The target was a DUF4160 domain-containing protein.

Target sequence: MPTVFRADGFRFFFYSNEGDPREPVHIHVMKGDGEAKFWLHPVSVARSSGFDARTQRRLAVLVAENASVIEKAWHDHFRD

Starting nanobody, numbered sequentially along the chain: EVQLVESGGGLVQAGGSLRLSCAASGFTVSDYPMGWYRQAPGKQRVVVASIFIDGFAVYANSVKGRFTISRDNAKNTVYLQMNSLKPEDTAVYYCARAGYTGGYVRTSWGQGTQVTVSS

A model of the two together, with the target as the first chain:
């Protein structure tokens, strides 16, 4: 589970075995018991558990702000 | 049938403004997350802005404070207001909708509109 970046105590990462069939680019995030998955095309919530609406908005902001890093890391990791 | 048609691109001098439009048909824009993306020559398509179903908007760092995503539900249209344009903003701009088809997650894309910013 390679970490792509950390922010505000959240860990943003990929699962190593995603990709048969390969989903569109996305990022997982966790902190404590909370977890979420965000799509990037467009930035949107795929699912979330243990995060309230304010936290989901903050995470969406962080995903959009770091989208270039996420997409580059996705391409490098999955050789897309 | 879902269709997204971008318009409003063109050639503009640095410091100028453009407003892109994404006219949607086959669905209601307020029912889906929508976004603008761009692809410069030799680069990957990257996020510019997204607007959530509830109207909350997020932006790439490179455009924050200069670009605004919005929608007009009466016209079923999503906009990108681009101010203080820089040569680095030169790209094909695509409108996108989140969506699901037959259990697959599938983004719907428009054909794109070219924006060229000259110095």
């Amino acid at each position: 589970m390679p970490t792509v970046f950390r922010a505000d105590g959240f860990r943003f990462f990929f699962y190593s075995n995603e990709g048969d069939p390969r989903e569109p680019v996305h990022i997982h995030v966790m902190k404590g018991d909370g977890e979420a998955k965000f799509w990037l095309h467009p930035v949107s919530v795929a699912r979330s558990s243990g995060f309230d609406a304010r936290t989901q908005r903050r995470l969406a902001v962080l995903v959009a702000e770091n989208a270039s890093v996420i997409e580059k890391a996705w391409h490098d990791h999955f050789r897309d | 049938e879902v269709q997204l048609v971008e318009s409003g691109g063109g050639l503009v001098q640095a410091g100028g403004s453009l407003r892109l439009s994404c006219a949607a048909s086959g669905f209601t824009v307020s029912d889906y997350p929508m976004g603008w993306y761009r692809q410069a020559p030799g680069k990957q398509r990257v996020v510019v802005a997204s607007i959530f179903i509830d109207g909350f908007a997020v932006y790439a760092n490179s455009v924050k404070g200069r670009f605004t995503i919005s929608r007009d539900n009466a016209k079923n249209t999503v906009y990108l207001q681009m101010n203080s344009l820089k040569p680095e903003d030169t790209a094909v701009y695509y409108c996108a909708r989140a969506g699901y088809t037959g259990g697959y997650v599938r983004t719907s894309w428009g054909q794109g509109t070219q924006v060229t910013v000259s110095s």

All structures and binding effects here were computed rather than measured, so experiments might show something different.

The first candidate carried A98→D in the binder's CDR3, where alanine had rested against P42 in a target loop. The model predicted a far weaker interface than that of the starting design, which served as the reference until a candidate bettered it. No reliable bound structure emerged. Burying a charged group against a nonpolar proline ring probably cost too much, since the carboxylate would have to shed its water.

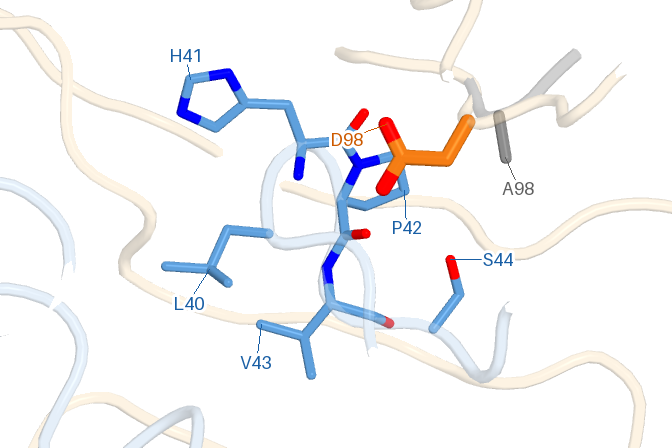
A98→D laid onto the reference pose near target L40 to S44, with the old side chain gray, the new one orange and target residues blue. Each close-up shows one of several predicted models, with close polar atoms joined by dashes; the text counts only contacts that most of the models share.

T107→N changed a CDR3 threonine that lay against target H41 and hydrogen-bonded to its backbone. This sequence was predicted to bind about as tightly as the reference and was not adopted. Asparagine kept the hydrogen bond but gave up the packing, which suggested that threonine's packing contributed little.

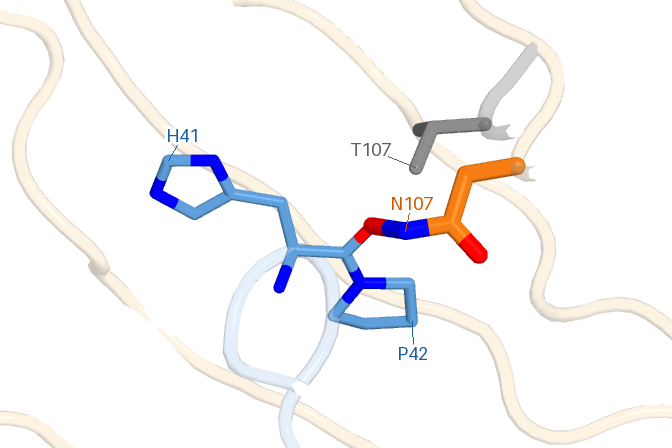
T107→N beside target H41 and P42.

In CDR2, D54→W replaced an aspartate that formed a salt bridge with R57 on a target helix. Predicted binding was essentially preserved, and the reference stayed. The tryptophan found no lasting partner, while binder Y104 picked up contacts with target E23 and W39. The salt bridge may have been worth little, as is common for ion pairs exposed to water.

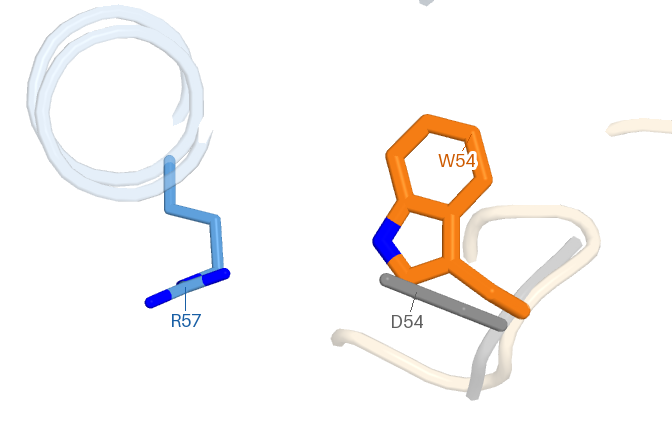
D54→W with target R57.

G35→Y put a tyrosine in place of a CDR1 glycine that only grazed target P42. In the model, the binder now engaged the target far less readily, and its position became uncertain. Glycine has no side chain, so its faint contact may have marked a tight space with no room for a ring.

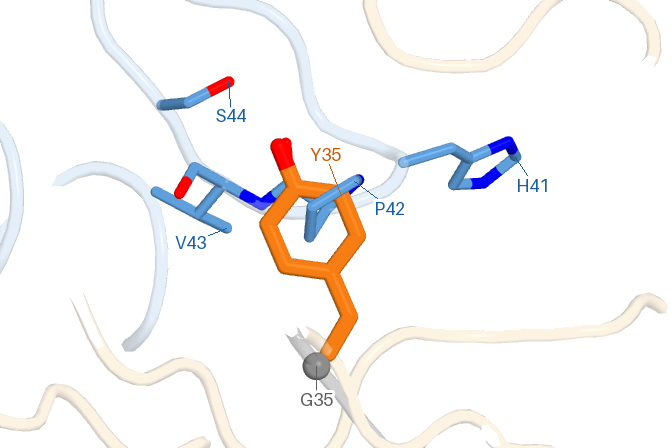
G35→Y overlaid on the reference pose near target H41 to S44.

F56→Q altered a CDR2 phenylalanine that lay against R57 and V61 on the target helix. The model indicated a greatly weakened interface and gave no trustworthy arrangement of the complex. A polar amide was probably a poor substitute for a ring that could cover both valine and the hydrocarbon stretch of arginine.

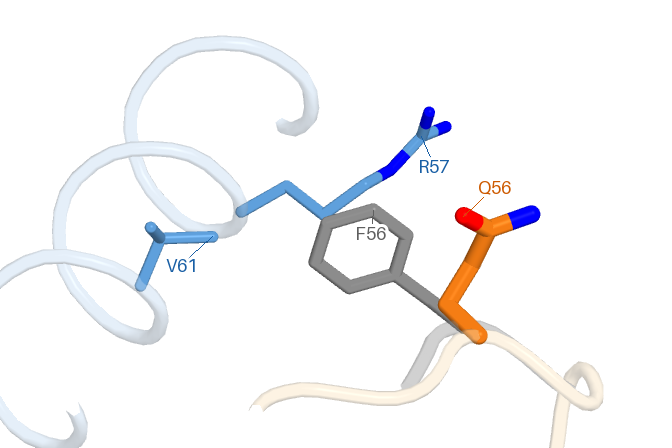
F56→Q beside target R57 and V61.

S50→D changed a CDR2 serine that touched target V43 and hydrogen-bonded to its backbone. The sequence containing it was expected to bind far more loosely, and it could not be placed on the target with confidence. Aspartate is larger and charged, and it normally cannot donate a hydrogen bond as a hydroxyl can. Any of these differences could have spoiled the fit.

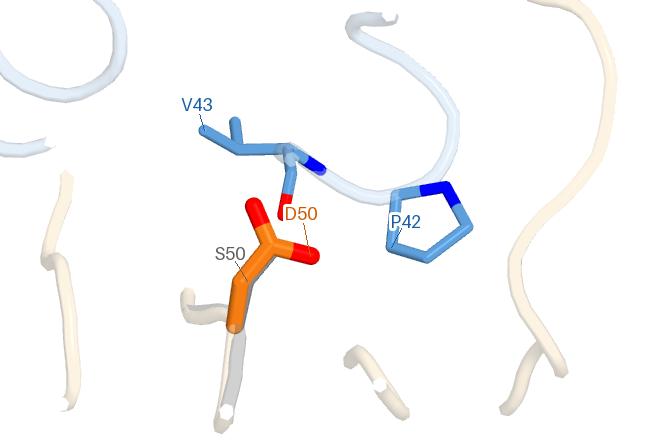
S50→D superimposed on the reference pose beside target P42 and V43.

Nearby in CDR2, F52→S removed a ring that reached across target V43, S44 and A60. Computed binding was severely impaired, with no dependable structure to inspect. Phenylalanine had spanned loop, strand and helix residues of the target, and a small polar serine probably left that junction unfilled.

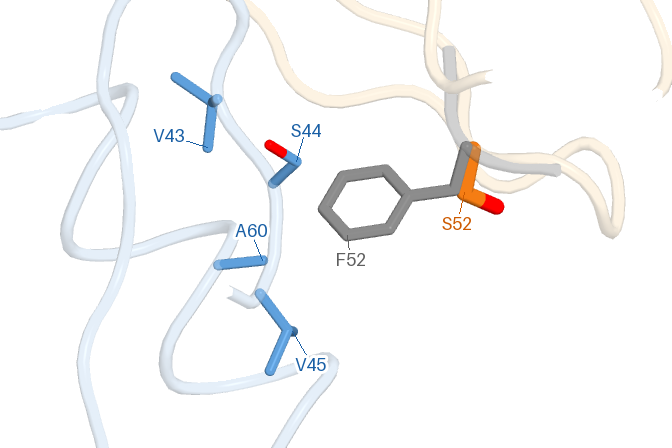
F52→S laid onto the reference pose among target V43, S44, V45 and A60.

S50→T added a methyl group to the binder serine that bonded to the backbone of target V43. The binder was now predicted to bind less readily. Threonine retained the hydrogen bond and the V43 packing, and also touched target P42. The extra methyl may have crowded the loop, so a new contact was not necessarily a useful one.

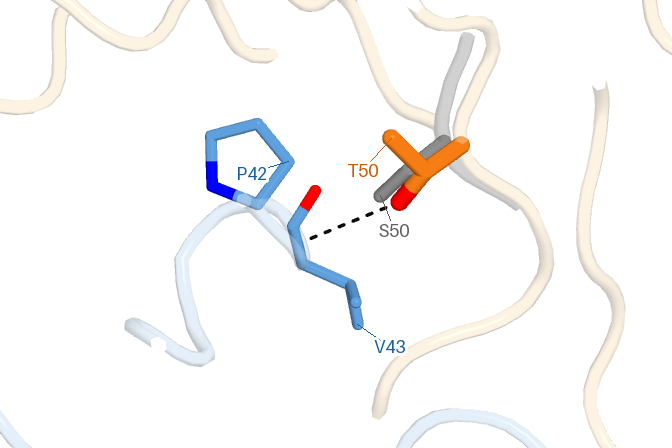
S50→T beside target P42 and V43.

R97→N shortened and neutralized a CDR3 arginine that made only glancing contact with target P42. According to the model, this strengthened the interface, and the candidate became the reference. Asparagine was just as marginal a partner for P42, but binder Y104 now settled against target E23, P24 and W39. A shift in CDR3 conformation was possible. However, similar Y104 contacts had appeared with D54→W and S50→T without any gain, so the contacts did not clearly explain this result.

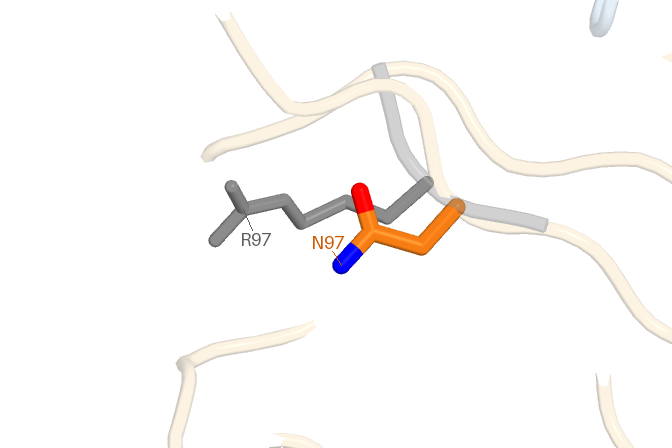
R97→N, with no target residue near enough to be drawn.

With R97→N carried forward, A98→N replaced the CDR3 alanine resting on target P42. The resulting sequence was modelled as binding more loosely. Asparagine still touched P42 and added a hydrogen bond to the backbone of target H41, while binder Y104 lost its target contacts. Together with A98→D, this suggested a site suited to a small nonpolar residue, where a neutral amide did less harm than a charge.

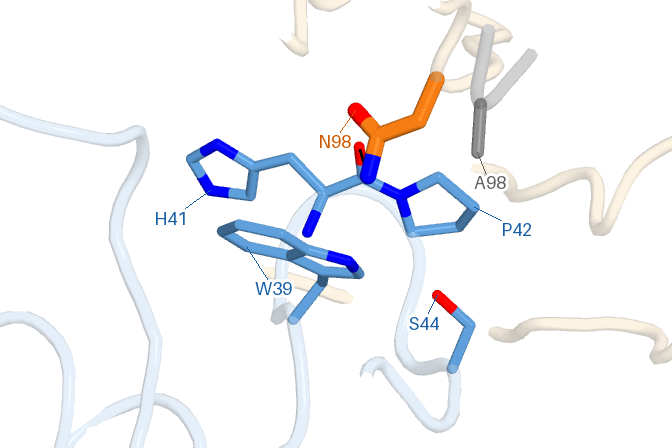
A98→N among target W39, H41, P42 and S44.

P33→M exchanged a CDR1 proline that sat against S44 on a target strand. Predicted binding was heavily impaired, and the model settled on no convincing complex. Proline is compact and restricts the backbone, so a long, flexible methionine may have loosened CDR1 or demanded too much room.

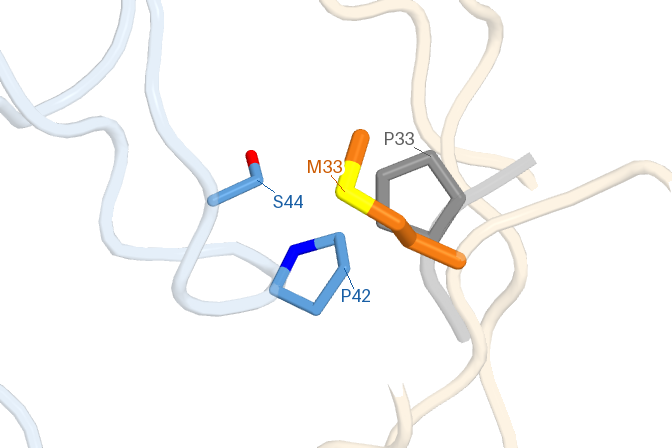
P33→M beside target P42 and S44.

F56→M put a flexible hydrophobic chain in place of the CDR2 ring covering target R57 and V61. The binder was now expected to bind much less readily. Methionine kept R57 but lost V61. Elsewhere, binder Q44 met target H75, and binder Y104 left target E23. Hydrophobicity alone seemed insufficient at position 56, where the ring's broad, flat shape probably mattered.

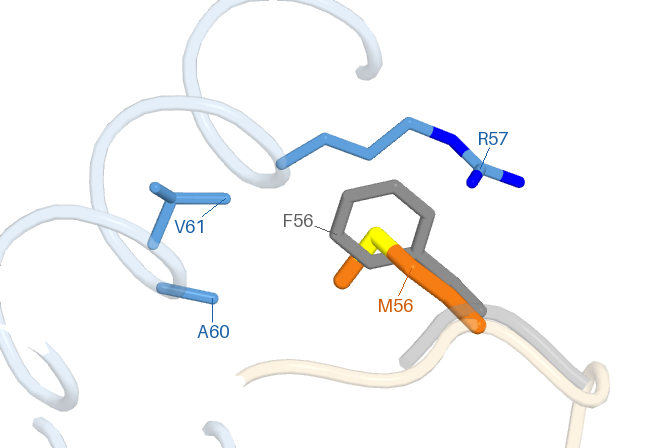
F56→M with target R57, A60 and V61.

S50→R placed a long, positive side chain where the CDR2 serine had bonded to the backbone of target V43. The model judged the interface far weaker and offered no credible binding geometry. With both charges now disfavored and even threonine costly, lack of space was the simplest shared explanation.

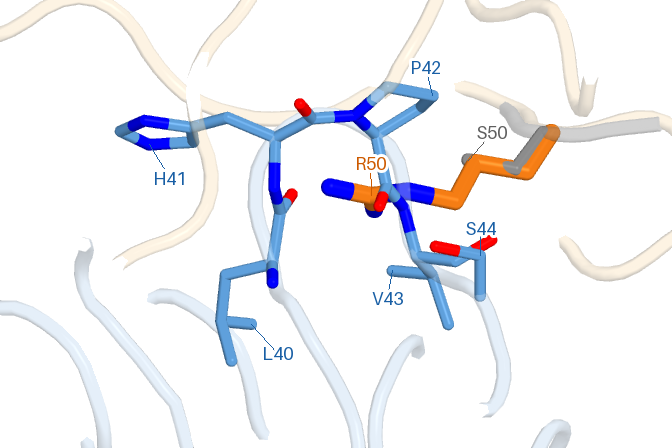
S50→R overlaid on the reference pose along target L40 to S44.

V105→I slightly enlarged a CDR3 valine that touched P24 in a target loop and W39 on a target strand. This sequence bound with roughly unchanged tightness in the prediction and was not kept. Isoleucine held the same partners, as might be expected of so similar a residue. Binder Y104 lost its contacts with target E23, P24 and W39, another hint that they counted for little.

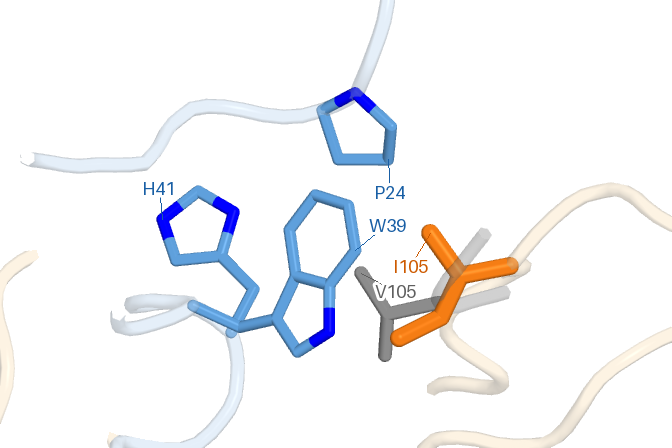
V105→I near target P24, W39 and H41.

F56→Y added a hydroxyl to the CDR2 ring lying on target R57 and V61. Modelled binding was impaired. Tyrosine still reached both residues, and binder Y104 came away from the target, as it had harmlessly with V105→I. The contacts therefore gave no clear cause. Keeping the ring probably made this milder than glutamine or methionine, while the hydroxyl may have been awkward to accommodate.

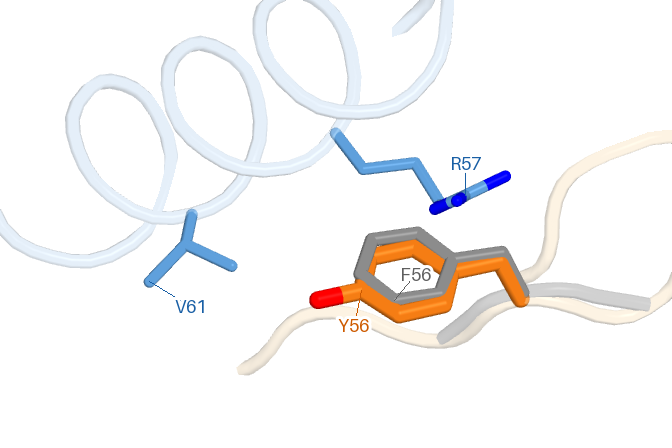
F56→Y against target R57 and V61.

S50→Y moved the CDR2 hydroxyl that bonded to the backbone of target V43 onto the end of an aromatic ring. By the model's estimate, the binder now bound far less readily, with no well-defined place on the target. Tyrosine presumably held its hydroxyl too far out to reproduce the bond, while forcing bulk into a narrow space.

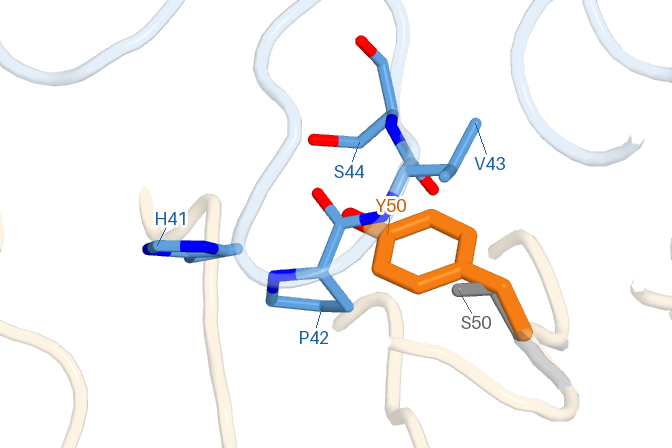
S50→Y superimposed on the reference pose near target H41 to S44.

S50→L swapped the same binder serine, beside target V43, for a purely hydrophobic residue. The calculation showed a much weaker interface and left the complex unresolved. Leucine might seem a natural neighbor for valine, but its side chain could not make the hydrogen bond and was probably too large, like the other replacements here.

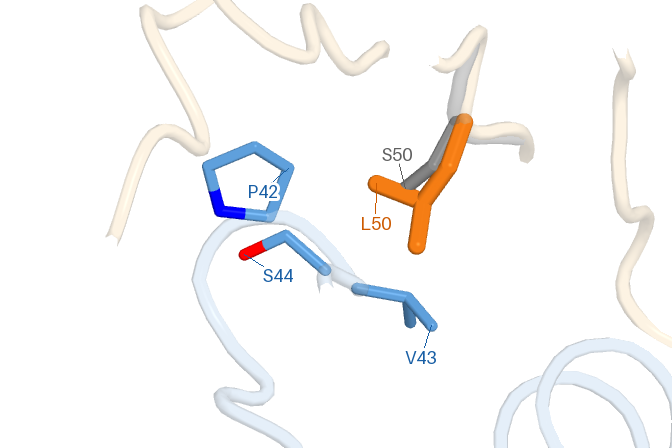
S50→L laid onto the reference pose beside target P42, V43 and S44.

V105→W introduced a large aromatic side chain where the CDR3 valine met target P24 and W39. The sequence containing it was predicted to bind more tightly and became the reference. Tryptophan kept both partners. Target P42 gained contact with binder P33 and lost it with binder A98, while binder Y104 withdrew from target E23 and P24. The broad indole probably covered the target's proline and tryptophan rings more fully than valine or isoleucine could.

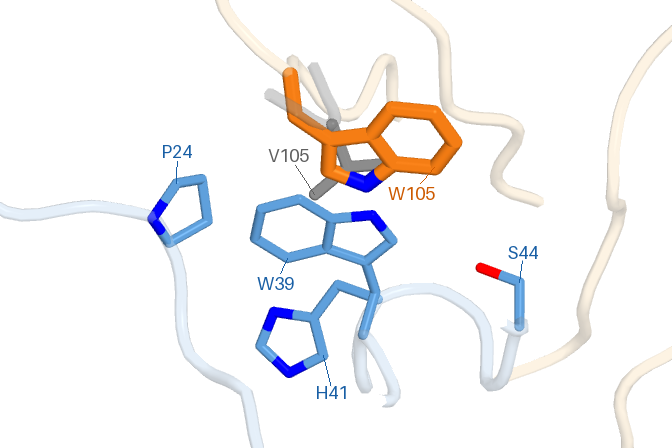
V105→W among target P24, W39, H41 and S44.

On top of R97→N and V105→W, A96→L lengthened an alanine at the base of CDR3 that had no consistent contact with the target. Predicted binding improved, and the mutation was kept. Leucine reached target H41 and P42. Binder Y37, in the framework, left P42 and gained a hydrogen bond to target E71, while binder F52 added contact with target V45. Leucine likely filled an empty space beside the loop, with its neighbors adjusting around it.

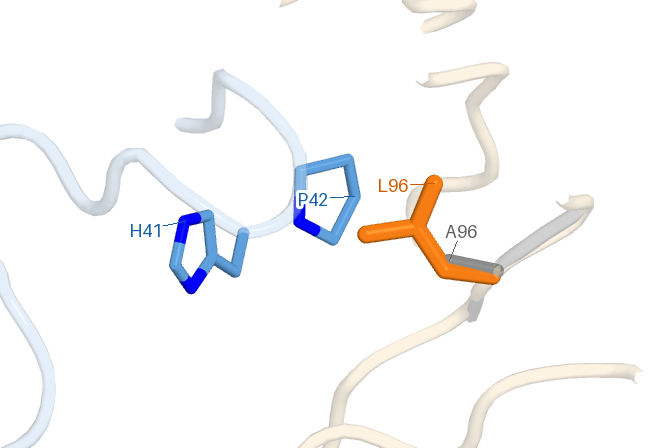
A96→L beside target H41 and P42.

The best design overall combined A96→L, R97→N and V105→W. It was predicted to bind far better than the starting nanobody, and its interface was modelled with confidence.

Final sequence: EVQLVESGGGLVQAGGSLRLSCAASGFTVSDYPMGWYRQAPGKQRVVVASIFIDGFAVYANSVKGRFTISRDNAKNTVYLQMNSLKPEDTAVYYCLNAGYTGGYWRTSWGQGTQVTVSS

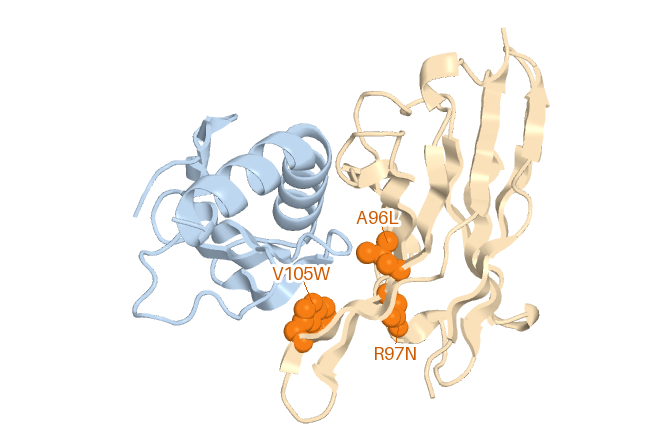
The whole final complex, with the target pale blue, the binder pale orange and the side chains changed from the start as orange spheres.

The predictions favored a binder that fitted closely around the target's L40 to V43 loop and covered the neighboring helix. Binder Y37, T107 and S50 hydrogen-bonded to the backbone of target L40, H41 and V43, respectively. Hydrophobic F52, F56 and V58 covered the target surface around V43, R57, A60 and V61, with phenylalanine preferred over every replacement tried at 52 and 56. Framework residues V47, N61, K64 and W109 also made contact, but like Y37 and V58 they were never varied.

Added hydrophobic bulk was favored where there appeared to be room: leucine at binder position 96 against target H41 and P42, and tryptophan at 105 against target P24 and W39. Asparagine was preferred to arginine at binder position 97, for unclear reasons, while 54 and 107 each tolerated the substitution tried. The changes to avoid in the binder, according to the predictions, were anything larger than serine at 50, a bulky ring at 35, methionine in place of proline at 33, a larger polar or charged residue at 98, and the loss of the ring at 52 or 56.